# Mutating an antibody Fv against the protease Prp

This site on Prp, a ribosomal-processing cysteine protease from Oscillospiraceae, posed two chemical problems side by side. Its strands displayed interspersed acidic and basic side chains, while a neighbouring helical surface exposed methionine, isoleucine, valine and alanine. All structures and binding outcomes below were computational estimates, and none was measured.

Target sequence: MTKVRAMRRGDHYAVHARGHATGSPQVCAAISGLLYALAGYARNAGYGLRERLDSGDVYLEFRGGAGMEAAYDMAVIGLMQIAAQYPEYLEIEAERKETQ

Starting Fv: VH: EVQLQESGPSLVKPSQTLSLTCSVTGDSVTDHSWSWIRKFPGNKLEYMGYIYDDGDTYYHPSLKSRISITRDTSKNQYYLQLNSVTTEDTATYYCARRNSNYWGQGTSVTVSS VL: DIVLTQSPATLSVTPGDSVSLSCRASQSVLIDLHWYQQKSHESPRLLIKYATTRDSGIPSRFSGSGSGTDFTLSINSVETEDFGMYFCQQAYQIPLTFGGGTKLEIK

H: and L: mark the binder's heavy and light chains, each numbered sequentially, and unprefixed residues belong to the target. Each mutant was built on and compared with the baseline, the best design up to that point.

## L:Gln93 to Arg and L:Ile94 to Trp

Predicted affinity fell with these CDR-L3 mutations, and both were dropped. L:Gln93 had hydrogen-bonded to Arg96, whereas arginine brought a like charge close to it, a plausible source of repulsion. Tryptophan kept the backbone bond to Arg96 and contact with Lys97 but lost isoleucine's packing against Glu95. Either mutation could have been responsible.

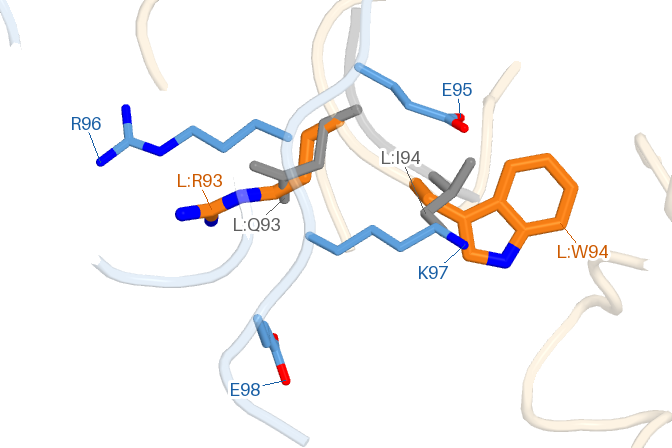
L:Gln93 to Arg and L:Ile94 to Trp, with old side chains gray, new ones orange, and target residues Glu95, Arg96, Lys97 and Glu98 blue. Dashes in these pictures mark polar contacts in a single prediction; only those that persist from model to model count as bonds in the text.

## L:Asp32 to Glu and L:Thr53 to Ser

This conservative pair left predicted affinity about level, so the baseline stayed. In CDR-L1, glutamate lay against Met80 as aspartate had, while the smaller serine in CDR-L2 only grazed Ala84. H:Arg98 lost its salt bridge and packing with Glu95, without evident net cost.

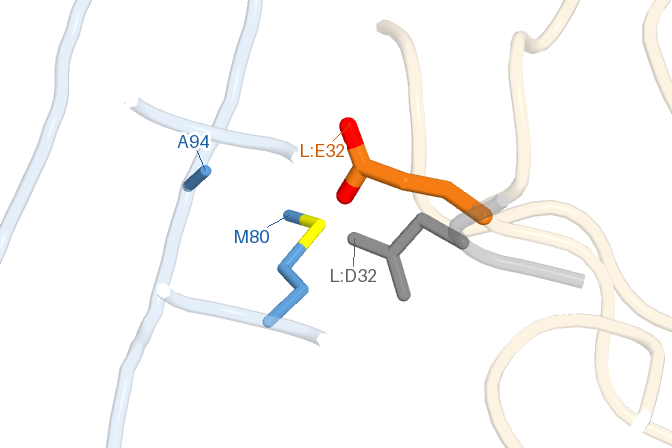
L:Asp32 to Glu beside Met80 and Ala94.

## H:Tyr52 to Ala

The modelled interface improved with alanine at this CDR-H2 position, and the mutant became the baseline. Tyrosine had packed against Arg5 and Glu95 and hydrogen-bonded to the latter; alanine scarcely reached Arg5. L:Ile94 also lost its backbone bond to Arg96. These losses did not explain the gain.

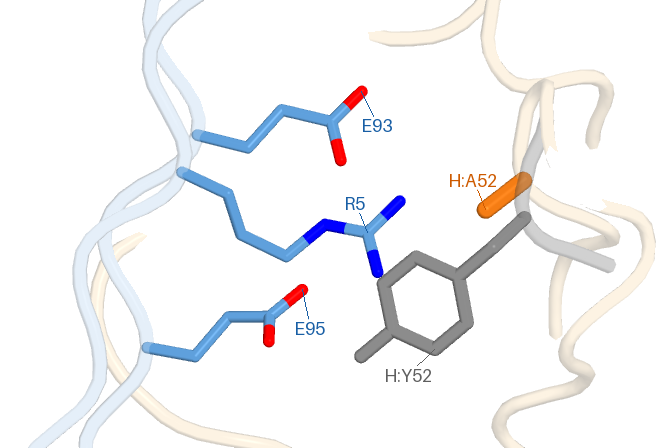
H:Tyr52 to Ala with Arg5, Glu93 and Glu95.

## H:Ser33 to Lys and L:Ile31 to Glu

Adding these two charges lowered predicted affinity, and neither was kept. Lysine in CDR-H1 lost serine's hydrogen bond to Glu93 and formed no salt bridge in return, while neighbouring H:His32 lost its hold on Glu91. Glutamate in CDR-L1 exchanged isoleucine's nonpolar contact with Met80 for contact with Ile77 and a hydrogen bond to Gln81.

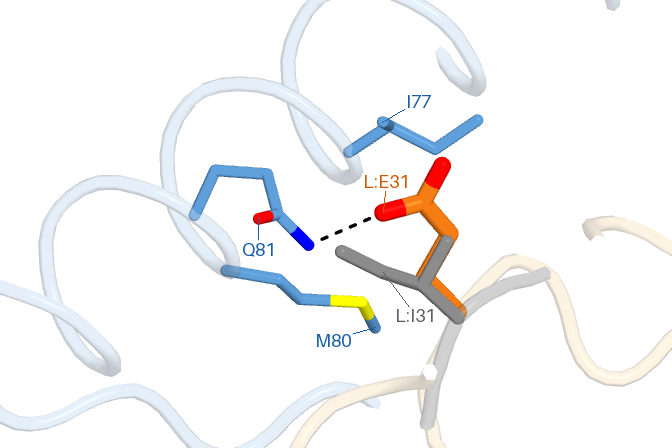
L:Ile31 to Glu among Ile77, Met80 and Gln81.

## L:Tyr50 to Phe and L:Thr53 to Pro

The modelled interface deteriorated sharply, and this CDR-L2 pair was discarded. Phenylalanine still met Met80 and Ala84 and added Ile92, while proline still met Ala84. Elsewhere, L:Lys49 lost Ala84 and H:Asp53 lost its salt bridge to Lys3. Proline's backbone constraint or the missing hydroxyl may have mattered, but the local contacts explained little.

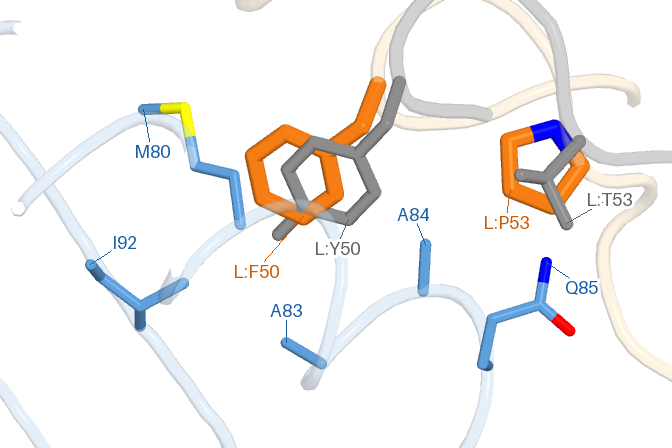
L:Tyr50 to Phe and L:Thr53 to Pro near Met80, Ala84 and Ile92.

## L:Tyr50 to Glu and L:Thr53 to Pro

Predicted affinity again fell steeply, leaving the baseline in place. The original residues had covered Met80 and Ala84, but the mutant could not be placed reliably on the target. A carboxylate would probably suit that nonpolar patch poorly, although the proline shared with the previous mutant was equally suspect.

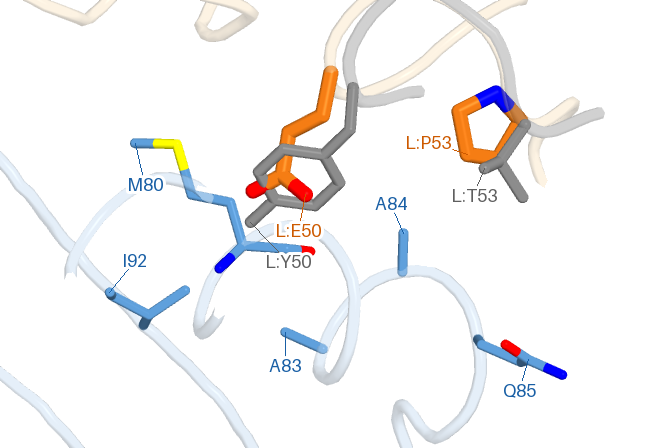
L:Tyr50 to Glu and L:Thr53 to Pro near Met80, Ala84 and Ile92.

## H:Asp53 to Gly and L:Leu30 to Met

This pair reduced predicted affinity and was set aside. H:Asp53 in CDR-H2 had formed salt bridges with Lys3, Arg5 and Arg18, whereas glycine made no stable contact. Methionine in CDR-L1 retained Asp73 and Ile77 but lost leucine's contact with Val76. New hydrogen bonds involving backbone atoms elsewhere apparently did not compensate.

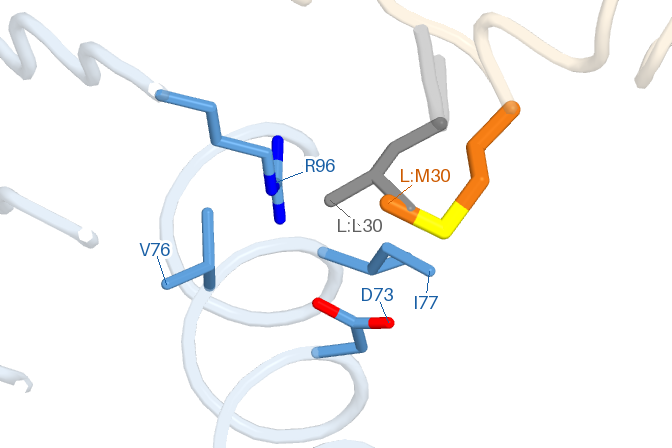
L:Leu30 to Met with Asp73, Val76, Ile77 and Arg96.

## H:Asp53 to Ser and L:Ile31 to Val

A large fall in predicted affinity ruled out this mutant. Serine, like glycine, gave up the salt bridges to the basic cluster, while valine preserved isoleucine's contact with Met80. The two mutants together suggested that the charge of H:Asp53 mattered, though neither isolated it.

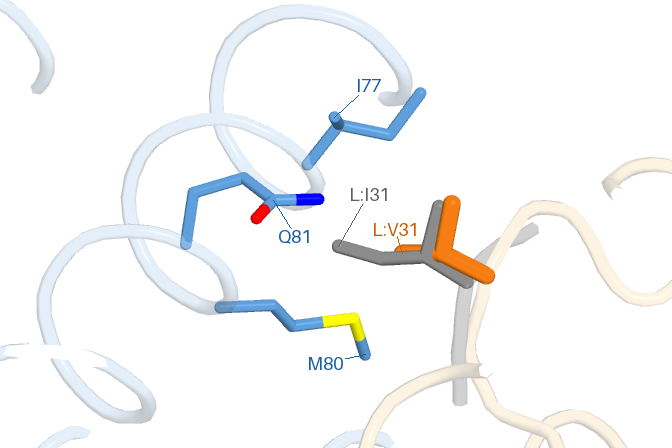
L:Ile31 to Val beside Ile77, Met80 and Gln81.

## L:Gln93 to Asn

Shortening this CDR-L3 amide left the modelled interface about as good, and the baseline stood. Glutamine had rested against Arg96 and, in this baseline, hydrogen-bonded to Glu98. Asparagine directed both packing and hydrogen bonding to Arg96, apparently an even trade.

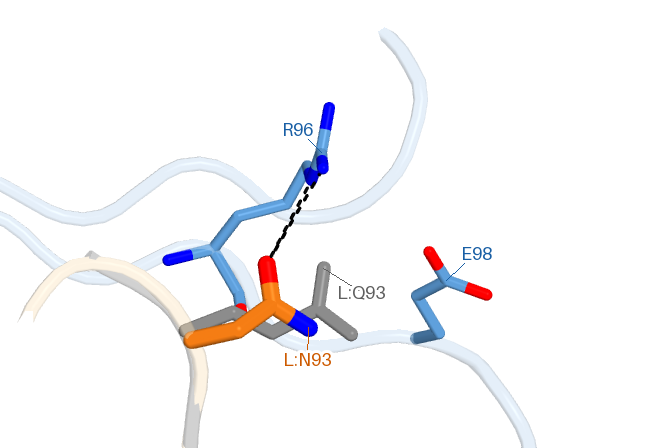
L:Gln93 to Asn with Arg96 and Glu98.

## L:Ala91 to Gly

Predicted affinity held steady with glycine, which was not adopted here. Both versions of this CDR-L3 residue only brushed Ala94, so the methyl group seemed to contribute little.

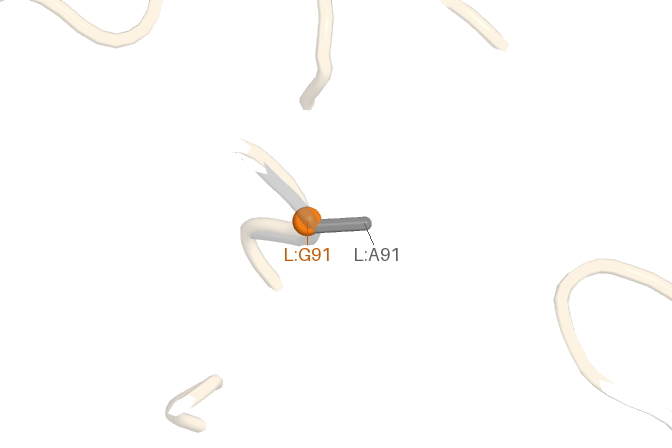
L:Ala91 to Gly, with no target residue near enough to draw.

## H:Asp31 to Glu

The longer acid in CDR-H1 made no appreciable difference to predicted affinity, and aspartate stayed. Glutamate preserved the backbone hydrogen bond to Lys3 and added a salt bridge to it. The cost of desolvating and ordering flexible side chains may have offset that attraction.

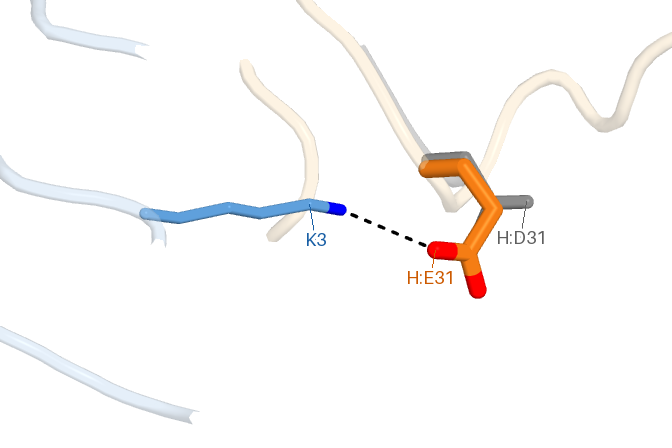
H:Asp31 to Glu beside Lys3.

## H:Ser33 to Val and H:Tyr50 to Phe

The modelled interface deteriorated greatly without these two hydroxyls, and the pair was rejected. H:Ser33 had hydrogen-bonded to Glu93, and H:Tyr50 in CDR-H2 to Glu95. Valine offered only packing, and phenylalanine hardly reached Glu95. Depriving interfacial carboxylates of donors was a likely cost, though the share of each mutation was unknown.

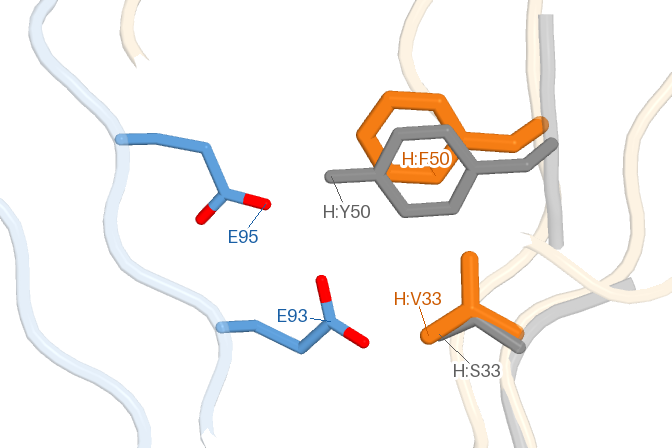
H:Ser33 to Val and H:Tyr50 to Phe with Glu93 and Glu95.

## L:Asp32 to Ala and L:Ala91 to Gly

Predicted affinity rose, and both mutations entered the baseline. Alanine kept the contact with Met80 without putting a charge against its nonpolar side chain, while glycine lightly touched Ala94 and Glu95. L:Tyr92 gained packing against Glu95, and L:Ile94 recovered its backbone bond to Arg96 and contact with Lys97. Because glycine alone had been neutral, the gain appeared to require L:Ala32, either independently or together with it.

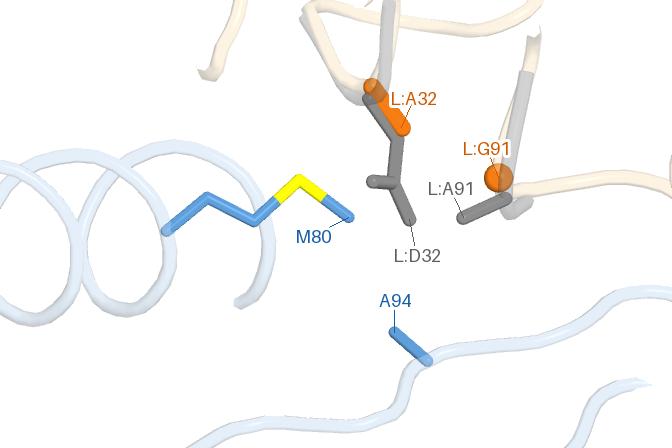
L:Asp32 to Ala and L:Ala91 to Gly near Met80 and Ala94.

## H:Asp31 to Thr and L:Thr53 to Ile

With this pair the modelled interface deteriorated, so neither was retained. Threonine maintained the backbone bond to Lys3, and isoleucine maintained the contact with Ala84. Removing an acid near Lys3 might have hurt, but the unchanged contacts gave no clear explanation.

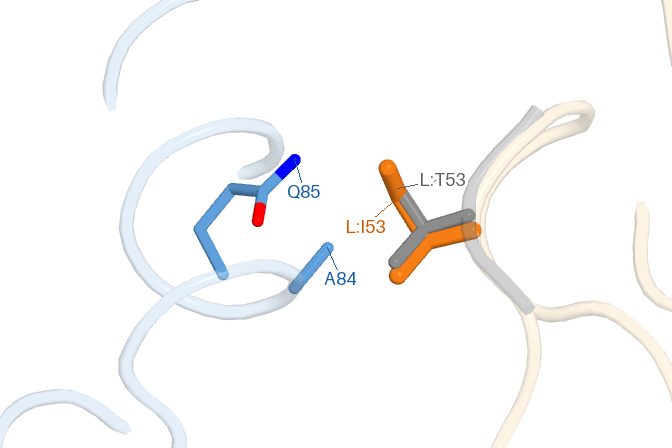
L:Thr53 to Ile beside Ala84 and Gln85.

## H:Ala52 to Tyr and L:Gln93 to Asn

Restoring tyrosine while shortening the amide raised predicted affinity, giving a new baseline. Where alanine had hardly touched Arg5, tyrosine packed against it and hydrogen-bonded to Glu95. Asparagine stayed against Arg96 but lost glutamine's bond to its backbone. Removing this tyrosine had helped earlier and asparagine alone had been neutral, so their effects seemed to depend on the surrounding sequence.

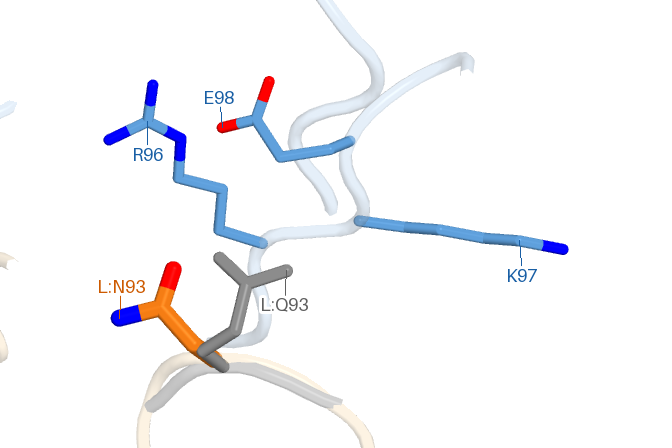
L:Gln93 to Asn with Arg96, Lys97 and Glu98.

## H:His32 to Thr and L:Leu30 to Tyr

Predicted affinity dropped far below the baseline, which was retained. Threonine in CDR-H1 touched Glu91 but lacked histidine's hydrogen bond to it. Tyrosine gained a hydrogen bond to Asp73 while losing Val76, and L:Tyr92 lost its packing against Ala94 and Glu95. Both the missing bond and the bulkier ring were plausible causes.

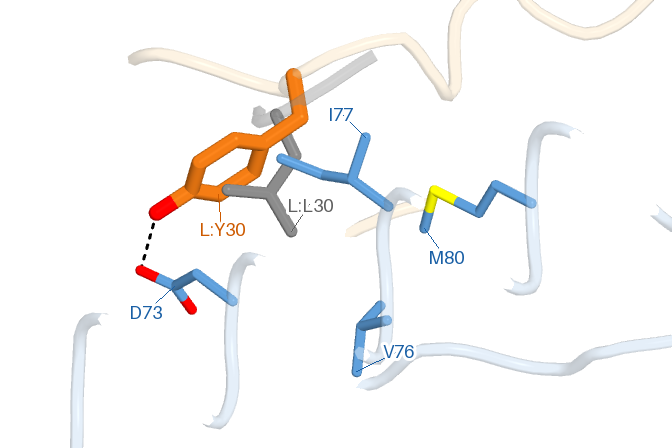
L:Leu30 to Tyr among Asp73, Val76, Ile77 and Met80.

## H:His32 to Ile and H:Tyr52 to Ala

The modelled interface deteriorated, and this mutant was not carried forward. Isoleucine lay against Glu91 but could not replace histidine's hydrogen bond. Alanine gave up tyrosine's bond to Glu95 and most of its contact with Arg5. This second decline without H:His32 suggested that its bond was useful, although it was never mutated alone.

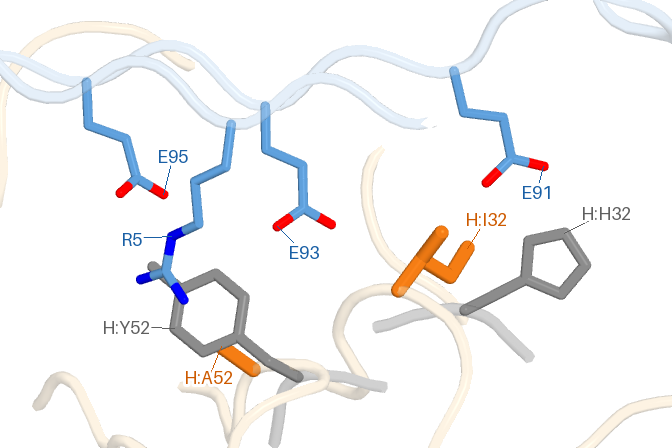
H:His32 to Ile and H:Tyr52 to Ala with Arg5, Glu91, Glu93 and Glu95.

## The final design and the target's preferences

The best design carried L:Asp32 to Ala, L:Ala91 to Gly and L:Gln93 to Asn, with H:Tyr52 restored. Its interface was modelled confidently, and its predicted affinity stood far above that of the starting Fv.

Final Fv: VH: EVQLQESGPSLVKPSQTLSLTCSVTGDSVTDHSWSWIRKFPGNKLEYMGYIYDDGDTYYHPSLKSRISITRDTSKNQYYLQLNSVTTEDTATYYCARRNSNYWGQGTSVTVSS VL: DIVLTQSPATLSVTPGDSVSLSCRASQSVLIALHWYQQKSHESPRLLIKYATTRDSGIPSRFSGSGSGTDFTLSINSVETEDFGMYFCQQGYNIPLTFGGGTKLEIK

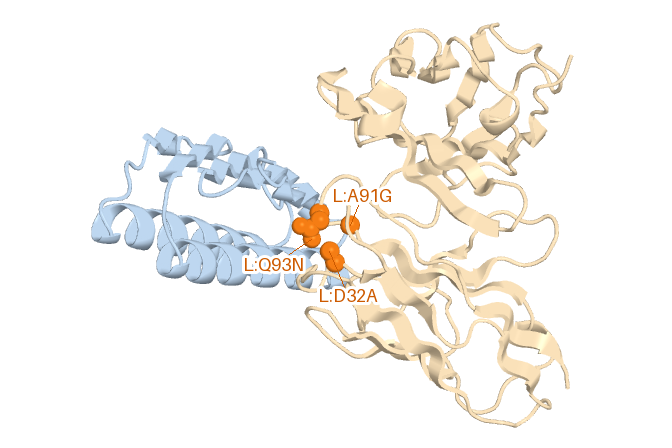
The final complex, with the target pale blue, the binder pale orange and side chains that differ from the start as orange spheres.

Along the charged strands, the predictions favored complementary polar groups. The acids H:Asp31, H:Asp53, H:Asp54 and H:Asp56 faced the cluster of Lys3, Arg5 and Arg18. H:His32 hydrogen-bonded to Glu91 and H:Ser33 to Glu93, while H:Tyr50, H:Tyr52 and the positive H:Arg98 engaged Glu95. The value of H:Tyr52 depended on context.

On the helical surface, they favored largely nonpolar packing: L:Leu30 and L:Ile31 across Val76, Ile77 and Met80, a small uncharged L:Ala32 against Met80, and L:Tyr50 and L:Thr53 over Ala84. Nearby, L:Tyr92 and L:Ile94 paired with the backbone of Arg96, with a neutral amide between them.

The predictions disfavored mutants that removed the H:Asp53 charge, replaced H:His32 or H:Ser33, substituted methionine or tyrosine for L:Leu30, placed arginine beside Arg96, or put proline in place of L:Thr53. Each of those cautions came from paired mutations, so the blame on any single residue remained an inference.